# Nanobody design review: ribosome-binding factor A

The target was ribosome-binding factor A from Myxococcota.

Target sequence: MADVKRSTRVAESLREELASLVSLELGDPRLVGVIIARVDLTDDLRFAKIYIRIMQTTVTEEDQKRALEGLARASGFLRREVTTRLSLRAAPELRFLYDAGQDARQRVEELLHEIDTDQKKKK

Starting nanobody, numbered sequentially rather than by an antibody scheme: QVQLQESGGGLVQAGGSLRLSCAASGNTSRVRTMGWYRQAPGKEREFVAAIDPLDDINYADSVKGRFTISRDNAKNTVYLQMNSLKPEDTAVYYCASSRGRYWGQGTQVTVSS

Predicted starting complex, target first:
């Protein structure tokens, strides 16, 4: 069985700790329903992209901006807490991003479907 | 583990004031949201107030303008100043950490007319 990279293990721990902090320890109403979906951490553990979702049926661009602003405000607290909880030598920089990849993936899937349909018509 | 101990409850006339305290002990190294809930006889426990590590404060509508939550981090203590008390404020008041992950034993507040 191949070993999992340290950065991958730390990224999953970081996701778990950030999710706990946001849900249990922050009272900013802009963060209600925020989900920590995925963390991409550099191999040197210095930089983390934190992809978020919002648990609601329809998520507007304004909803996304509000959540990211709340996380940006809390960023210093979150950075310090995860560094302590994970016993890291240096605090990683945290960049919060809305997970728009589902929308982009869905658009790519729609485009591929249209291409398949067009190819079948030419045959 | 975190242990929470409430104090400051008692009997007070309507219009009066009380200040509740909640001292945290045990594993206090993690910074946590602290808050107050209350439960009147025969009713569900309800949220009263909370303060988070960034000093964001939330109140139930029923207590806004009358109750004030504050925190002394050096003492690991959170306070609830209750002014303009009404008979409907009568309840057991519970201190809570991390939105109810940890609870105190409660302190009785009784407001007489």
């Amino acid at each position: 069985m191949a070993d999992v990279k340290r950065s991958t293990r730390v990224a999953e721990s970081l996701r778990e700790e950030l999710a706990s902090l946001v849900s249990l320890e922050l009272g900013d109403p802009r963060l209600v329903g925020v989900i920590i979906a995925r963390v991409d951490l550099t191999d040197d553990l210095r930089f983390a992209k934190i992809y978020i979702r919002i648990m609601q049926t329809t998520v507007t661009e304004e909803d996304q901006k509000r959540a990211l602003e709340g996380l940006a405000r809390a960023s210093g607290f979150l950075r310090r807490e995860v560094t302590t909880r994970l016993s890291l030598r240096a605090a990683p920089e945290l960049r919060f991003l809305y997970d728009a990849g589902q929308d982009a993936r869905q658009r790519v899937e729609e485009l591929l479907h249209e291409i398949d349909t067009d190819q079948k018509k030419k045959k | 583990q975190v242990q929470l101990q409430e104090s400051g409850g008692g009997l007070v006339q309507a219009g009066g004031s009380l200040r509740l305290s909640c001292a945290a002990s045990g594993n206090t190294s993690r910074v946590r949201t602290m808050g107050w809930y209350r439960q009147a006889p025969g009713k569900e426990r309800e949220f009263v107030a909370a303060i988070d590590p960034l000093d964001d404060i939330n109140y139930a509508d029923s207590v806004k303008g009358r109750f004030t939550i504050s925190r002394d981090n050096a003492k690991n203590t959170v306070y609830l100043q209750m002014n303009s008390l009404k008979p409907e404020d009568t309840a057991v008041y519970y201190c809570a950490s991390s939105r109810g992950r940890y609870w105190g034993q409660g302190t009785q507040v009784t407001v007489s007319s």

All structures and binding changes described here were predicted by a computational model, not measured.

## R30G

The starting design served as the first reference. Its CDR1 residue R30 lay against the target's R85, bringing like charges together. With R30G, predicted binding stayed about level, and the reference was kept. G30 only grazed the target's E81. Relief from repulsion may have offset the lost packing, or the arginine may have contributed little.

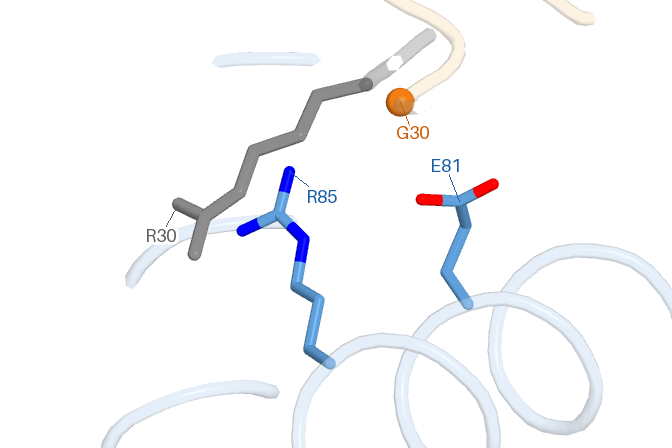
R30G near target E81 and R85, with the old side chain in gray, the new residue in orange and target residues in blue. Each close-up shows one of several predicted models, with close polar atoms joined by dashes; some don't hold up in repeat predictions, and the text doesn't count them.

## D52L

In CDR2, D52 rested against target L26 and G27 and hydrogen-bonded to the G27 backbone. Calculations indicated that D52L strongly disfavored complex formation. The variant could not be placed reliably on the target. Leucine's side chain cannot form that hydrogen bond, and its bulk may also have fitted poorly against the target's loop.

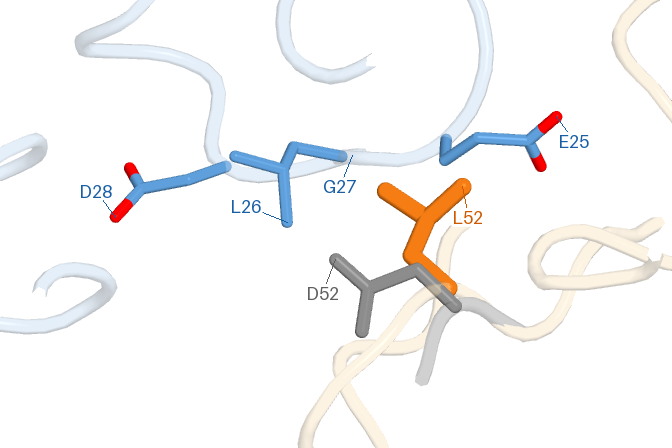
D52L overlaid on the reference pose, beside target E25, L26, G27 and D28.

## S98N

In CDR3, S98 formed a hydrogen bond with target E25. The model predicted that introducing S98N would weaken binding sharply, and it gave no dependable binding mode. Asparagine can also donate hydrogen bonds, so the difficulty may have been its greater size and different geometry.

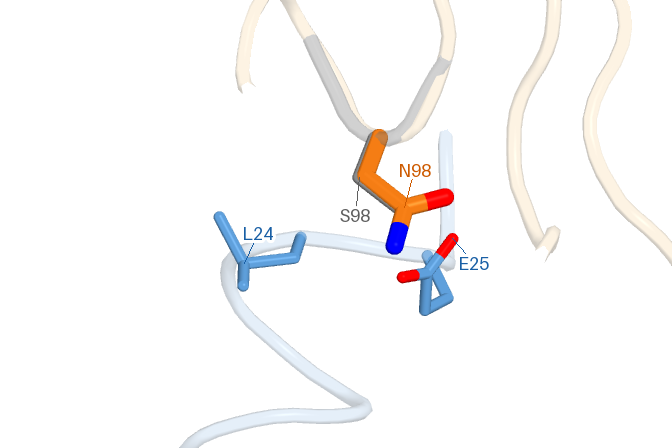
S98N overlaid on the reference pose, beside target L24 and E25.

## T33H, D52M and P53Y

The binder's T33 held target E25 through packing and hydrogen bonds involving both backbones. D52 met target L26 and G27, and P53 leaned on target F77. The T33H, D52M and P53Y variant was expected to bind far less strongly. No reliable complex emerged. Enlarging these residues together may have crowded the interface, although their individual effects could not be separated.

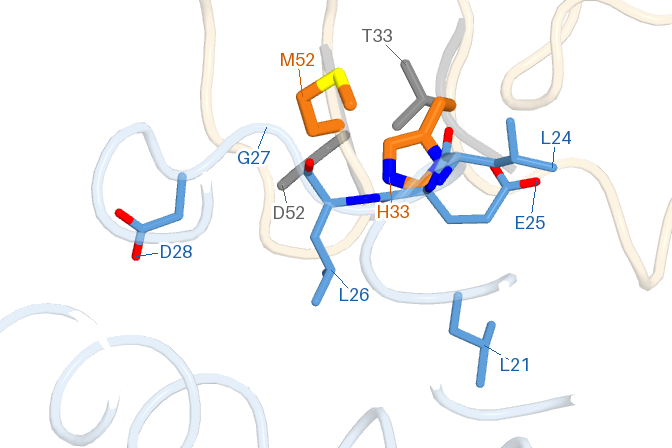
T33H and D52M overlaid on the reference pose, with target L21 and L24 through D28.

## R30G and S98G

This variant removed the binder side chains that met target R85 and E25, respectively. With R30G and S98G, predicted binding fell steeply, and the binder's placement became uncertain. Because R30G alone had been neutral, S98G was the likelier cause, plausibly through loss of the hydroxyl that bonded to E25.

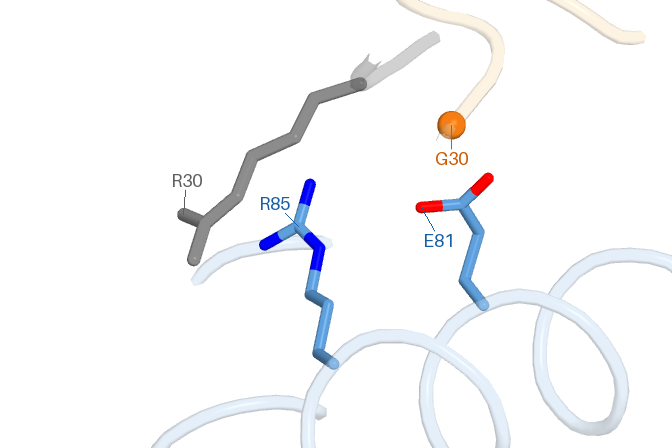
The R30G substitution, with target E81 and R85.

## R30K, R32L and D56G

In the reference, R30 touched target R85 and R32 lay against target E25. The binder's D56 formed a salt bridge with target R73 while sitting near the like-charged target D28. Calculations indicated that R30K, R32L and D56G together disfavored complex formation.

L32 reached target E25, F77 and E81, but K30 only brushed E25 and G56 made no consistent contact. The binder's V31 lost its contacts with F77 and E81, and D52 lost its packing against target G27. These losses may have outweighed anything the leucine added.

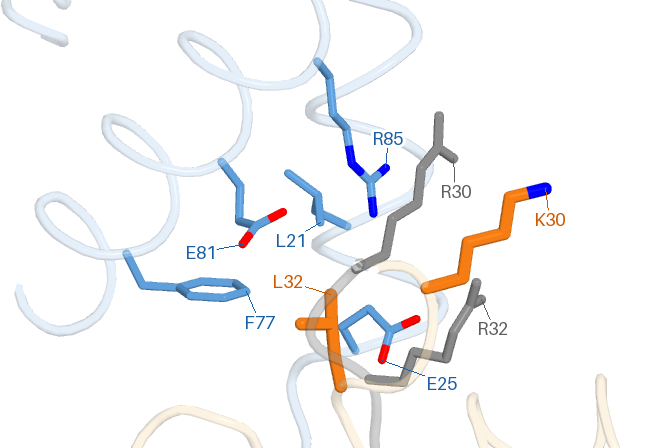
R32L and R30K, with target L21, E25, F77, E81 and R85.

## T33L and R99G

The binder's T33 engaged target E25, while R99 hydrogen-bonded to the backbone of target S23 and L26 and lay along L24. Introducing T33L and R99G was predicted to weaken binding greatly. The model found no convincing arrangement for the complex. Both substitutions removed side chains able to bond to the target's backbone, so either could have been responsible.

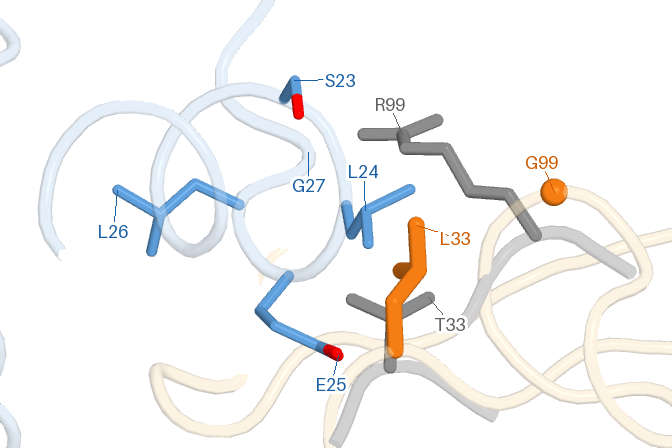
T33L and R99G overlaid on the reference pose, with target S23 through G27.

## R32A and N58K

The binder's R32 rested on target E25, and N58 lightly touched target G27. The R32A and N58K variant was expected to bind much less strongly. Its position on the target was unresolved. Alanine may have been too short to cover E25, but a penalty from the lysine could not be excluded.

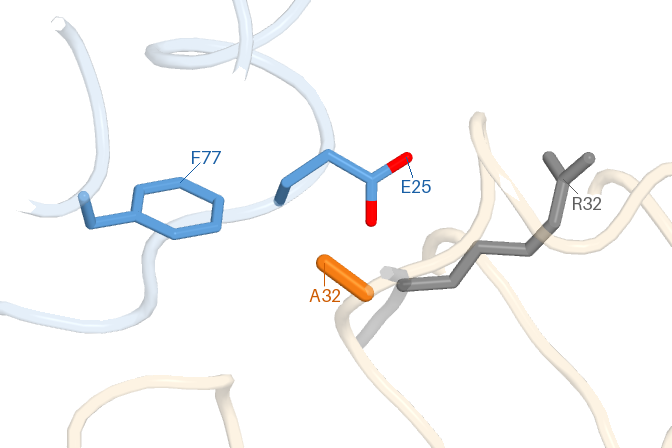
The R32A substitution, with target E25 and F77.

## S98A and R99Y

These CDR3 neighbors supplied hydrogen bonds, S98 to target E25 and R99 to the backbone of target S23 and L26. With S98A and R99Y, computed binding dropped sharply, leaving no trustworthy structure to inspect. Alanine lacks serine's hydroxyl and tyrosine lacks arginine's flexible, charged end, so the pair probably disrupted this polar network.

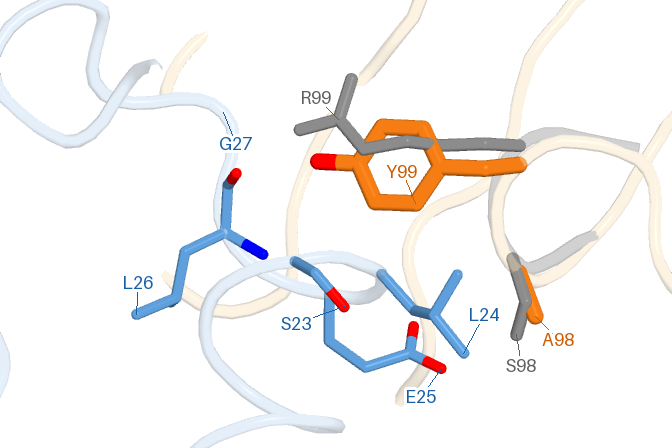
R99Y and S98A overlaid on the reference pose, with target S23 through G27.

## R32L, D56I and N58R

The reference was still the starting design, with R32 against target E25, D56 near target R73 and D28, and N58 skimming target G27. Calculations indicated that R32L, D56I and N58R favored complex formation, and this variant became the reference.

L32 covered target E25, F77 and E81, taking over the latter two from the binder's V31. I56 nestled against D28 and R73, and R58 settled onto G27. Isoleucine gave up a salt bridge, but may have compensated by adding packing and removing repulsion from D28. R32L had also appeared in a variant with weaker predicted binding, so the gain could only be assigned to the combination.

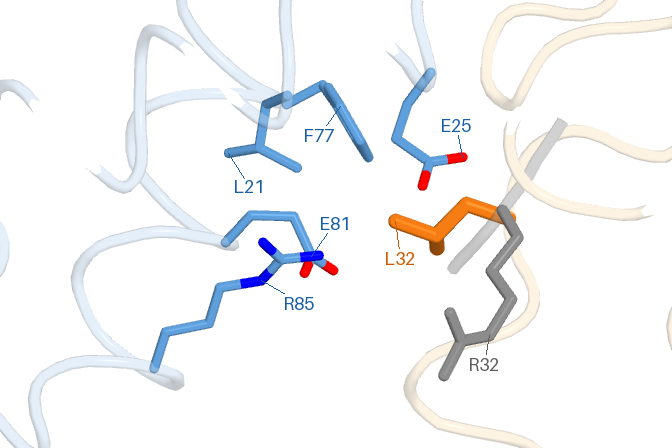
The R32L substitution, with target L21, E25, F77, E81 and R85.

## L54Y

In the new reference, L54 sat against A74 in a target helix. The model predicted that introducing L54Y would weaken binding severely. It could not settle on a bound orientation. A rigid aromatic ring may have been too large for the space beside the helix.

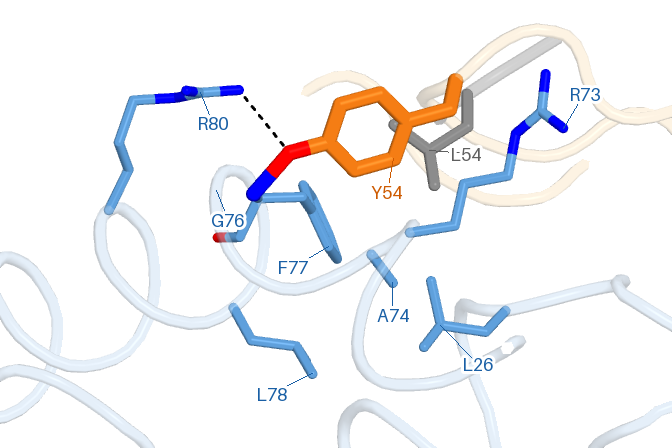
L54Y, with nearby target residues including L26, R73, A74 and F77.

## T33Y

The binder's T33 still contacted target E25 through packing and hydrogen bonds. The T33Y variant was predicted to bind more strongly and became the reference.

Y33 kept the hydrogen bond from its own backbone to E25 and spread across target E25, L26 and G27. This broader coverage probably outweighed the loss of threonine's bond to the E25 backbone. Elsewhere, binder R30 gained a salt bridge with target E81, and binder P53 lost a contact with E25. The earlier combinations containing T33H or T33L had therefore been poor guides to how much bulk this position could accept.

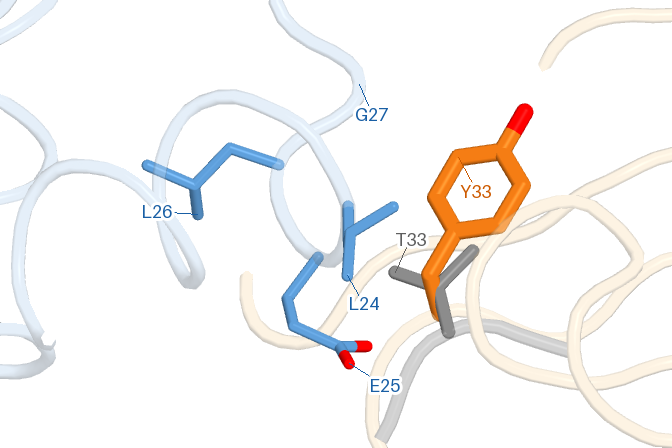
T33Y, with target L24, E25, L26 and G27.

## L32F and R99K

In this reference, L32 touched target E25 and F77, while R99 bonded to the backbone of target S23 and L26 and rested on L24. With L32F and R99K, predicted binding rose, and both were carried into the next reference.

F32 contacted target E25, F77 and E81 and made a backbone hydrogen bond to E25. K99 preserved arginine's contacts and added packing against S23. The binder's R30 switched its salt bridge from target E81 to E17 and made a backbone hydrogen bond to target R85, despite their like charges. A closer fit at either substituted position could have explained the gain.

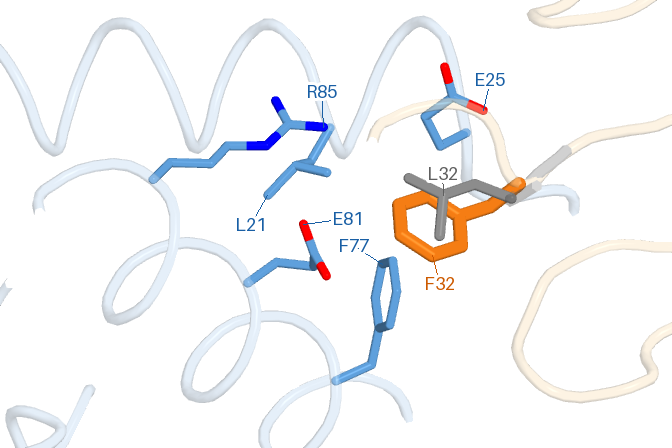
The L32F substitution, with target L21, E25, F77, E81 and R85.

## F32E and L54M

The binder's F32 lay among target E25, F77 and E81, and L54 touched target A74. Calculations indicated that F32E and L54M strongly disfavored complex formation.

E32 still touched E25, but lost the backbone hydrogen bond and the other packing, and placed a negative charge near E81. M54 kept A74 and also reached F77. Charge repulsion at position 32 was the more plausible explanation, although neither substitution was tested alone.

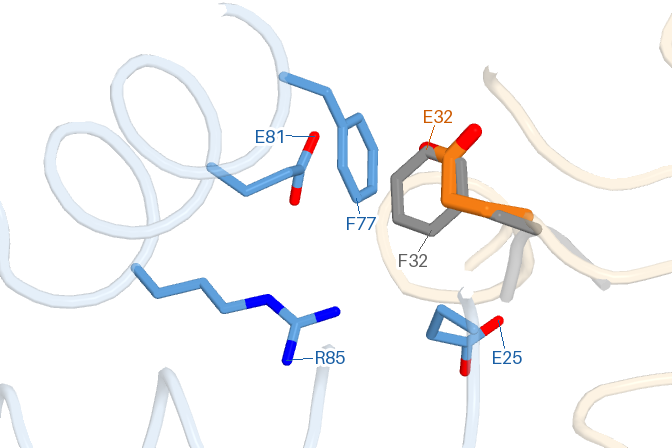
The F32E substitution, with target E25, F77, E81 and R85.

## F32R

This substitution restored the binder's original arginine in place of the ring that contacted target E25, F77 and E81. Introducing F32R was predicted to leave binding about the same, so the reference kept F32.

R32 retained only packing against E25, and the binder's R30 and Y33 also lost contacts. Those losses did not explain the neutral result. Attraction to the nearby target glutamates may have compensated, and an aromatic ring did not appear essential here.

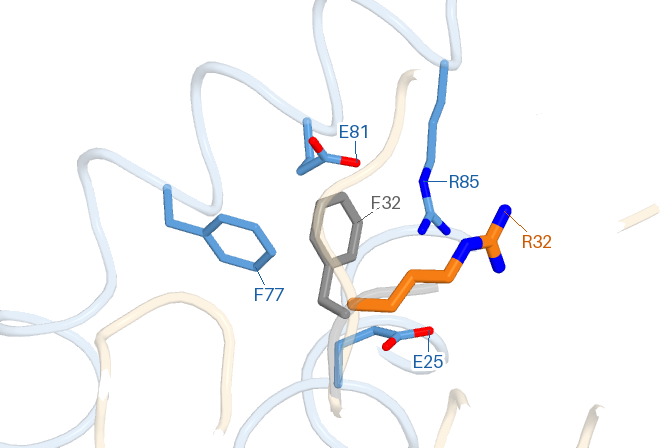
F32R, with target E25, F77, E81 and R85.

## S29H

In CDR1, S29 made only glancing contact with target E81. The S29H variant was expected to bind about as strongly as the reference and was not adopted. H29 leaned on target R85 and binder L54 reached target R73, but binder R30 lost its salt bridge to target E17 and its hydrogen bond to R85. The variant seemed to exchange one set of peripheral contacts for another.

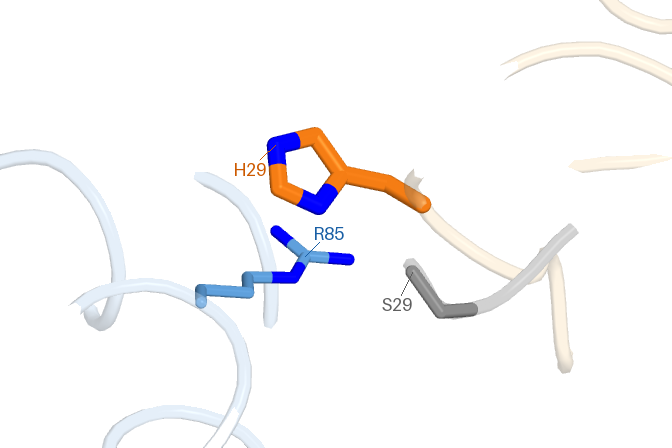
S29H beside target R85, with the reference binder overlaid on the variant's pose.

## L54S

The binder's L54 provided a nonpolar contact with target A74. With L54S, predicted binding went down. S54 made a backbone hydrogen bond to target R73 but no longer touched A74. Taken with L54Y, this suggested a site suited to a medium-sized hydrophobic residue, with serine too small and polar and tyrosine too bulky.

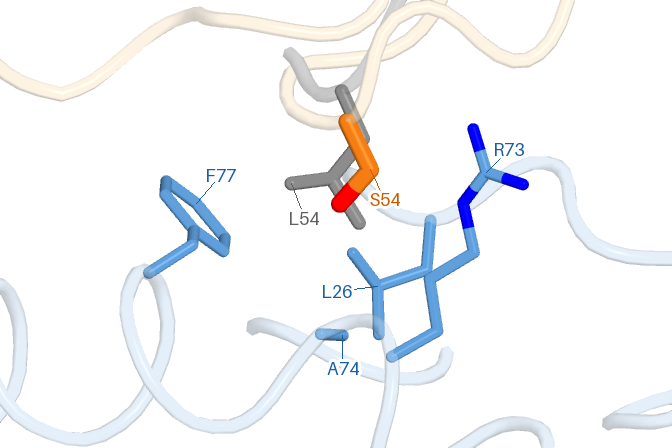
L54S, with target L26, R73, A74 and F77.

## D52S

The binder's D52 still lay against target L26 and G27 and bonded to the G27 backbone. Calculations indicated that D52S strongly disfavored complex formation.

S52 scarcely reached L26. The binder's Y33 also lost its packing against L26, and K99 lost both its bond to that residue's backbone and its packing against target S23. Together with D52L, this suggested that aspartate had the length and polarity needed to seat the target's loop against all three CDRs.

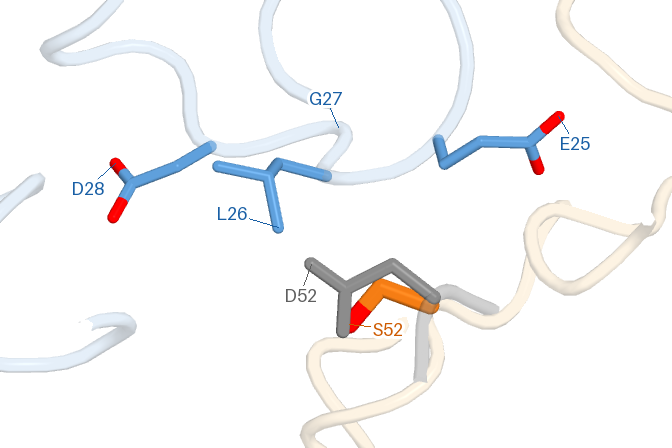
D52S, with target E25, L26, G27 and D28.

## F32M and S98N

The binder's F32 covered target E25, F77 and E81, and both its backbone and S98 hydrogen-bonded to E25. Introducing F32M and S98N was predicted to weaken binding greatly.

M32 and N98 reproduced those contacts, although binder R30 lost its bond to target R85 and binder P53 lost contact with target L26. These changes hardly explained so large a drop. S98N was the stronger suspect, having been unfavorable alone in the starting design.

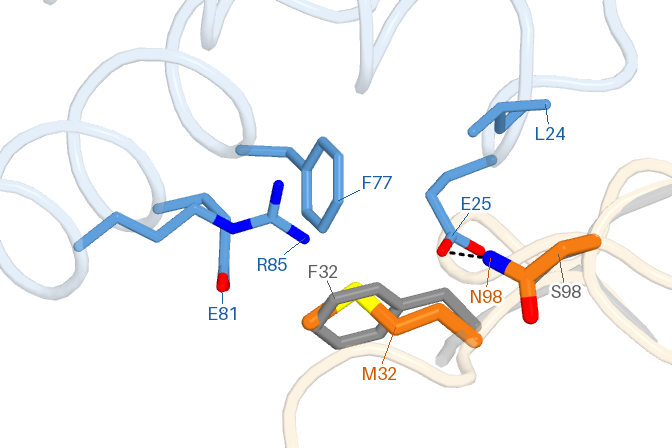
F32M and S98N, with target L24, E25, F77, E81 and R85.

## Final design: R32F, T33Y, D56I, N58R and R99K

The best design was the reference established by L32F and R99K, which also carried T33Y, D56I and N58R. It was predicted to bind far better than the starting nanobody, and its interface was modelled with confidence.

Final sequence: QVQLQESGGGLVQAGGSLRLSCAASGNTSRVFYMGWYRQAPGKEREFVAAIDPLDIIRYADSVKGRFTISRDNAKNTVYLQMNSLKPEDTAVYYCASSKGRYWGQGTQVTVSS

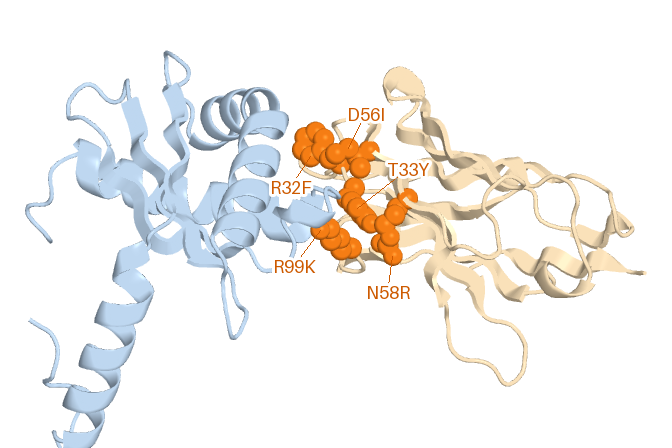
The final complex, with the target in pale blue, the binder in pale orange and side chains that differ from the start as orange spheres.

## What the predictions favored

The favored interface centered on target S23 through G27, with all three CDRs engaging this stretch. The predictions favored aspartate at binder position 52, bonding to the G27 backbone, and serine at 98, bonding to E25. Tyrosine at 33, spanning E25 through G27, was the only substitution to improve predicted binding on its own. At 99, lysine or arginine supplied a long, positively charged donor for the target's backbone.

Beside the target's helical R73, A74, F77 and E81, the predictions favored leucine at binder position 54 and a substantial side chain at 32, where phenylalanine and arginine performed similarly. Isoleucine at 56 and arginine at 58 were supported only as part of a combination, and binder P53 was never changed alone. Binder positions 29 and 30 tolerated the single substitutions tried.

The predictions argued against replacing the binder's D52 or S98, or putting a large ring or a small polar residue at 54. With less certainty, because the evidence came from combined substitutions, they also discouraged an acidic or very short side chain at 32 and glycine or tyrosine at 99.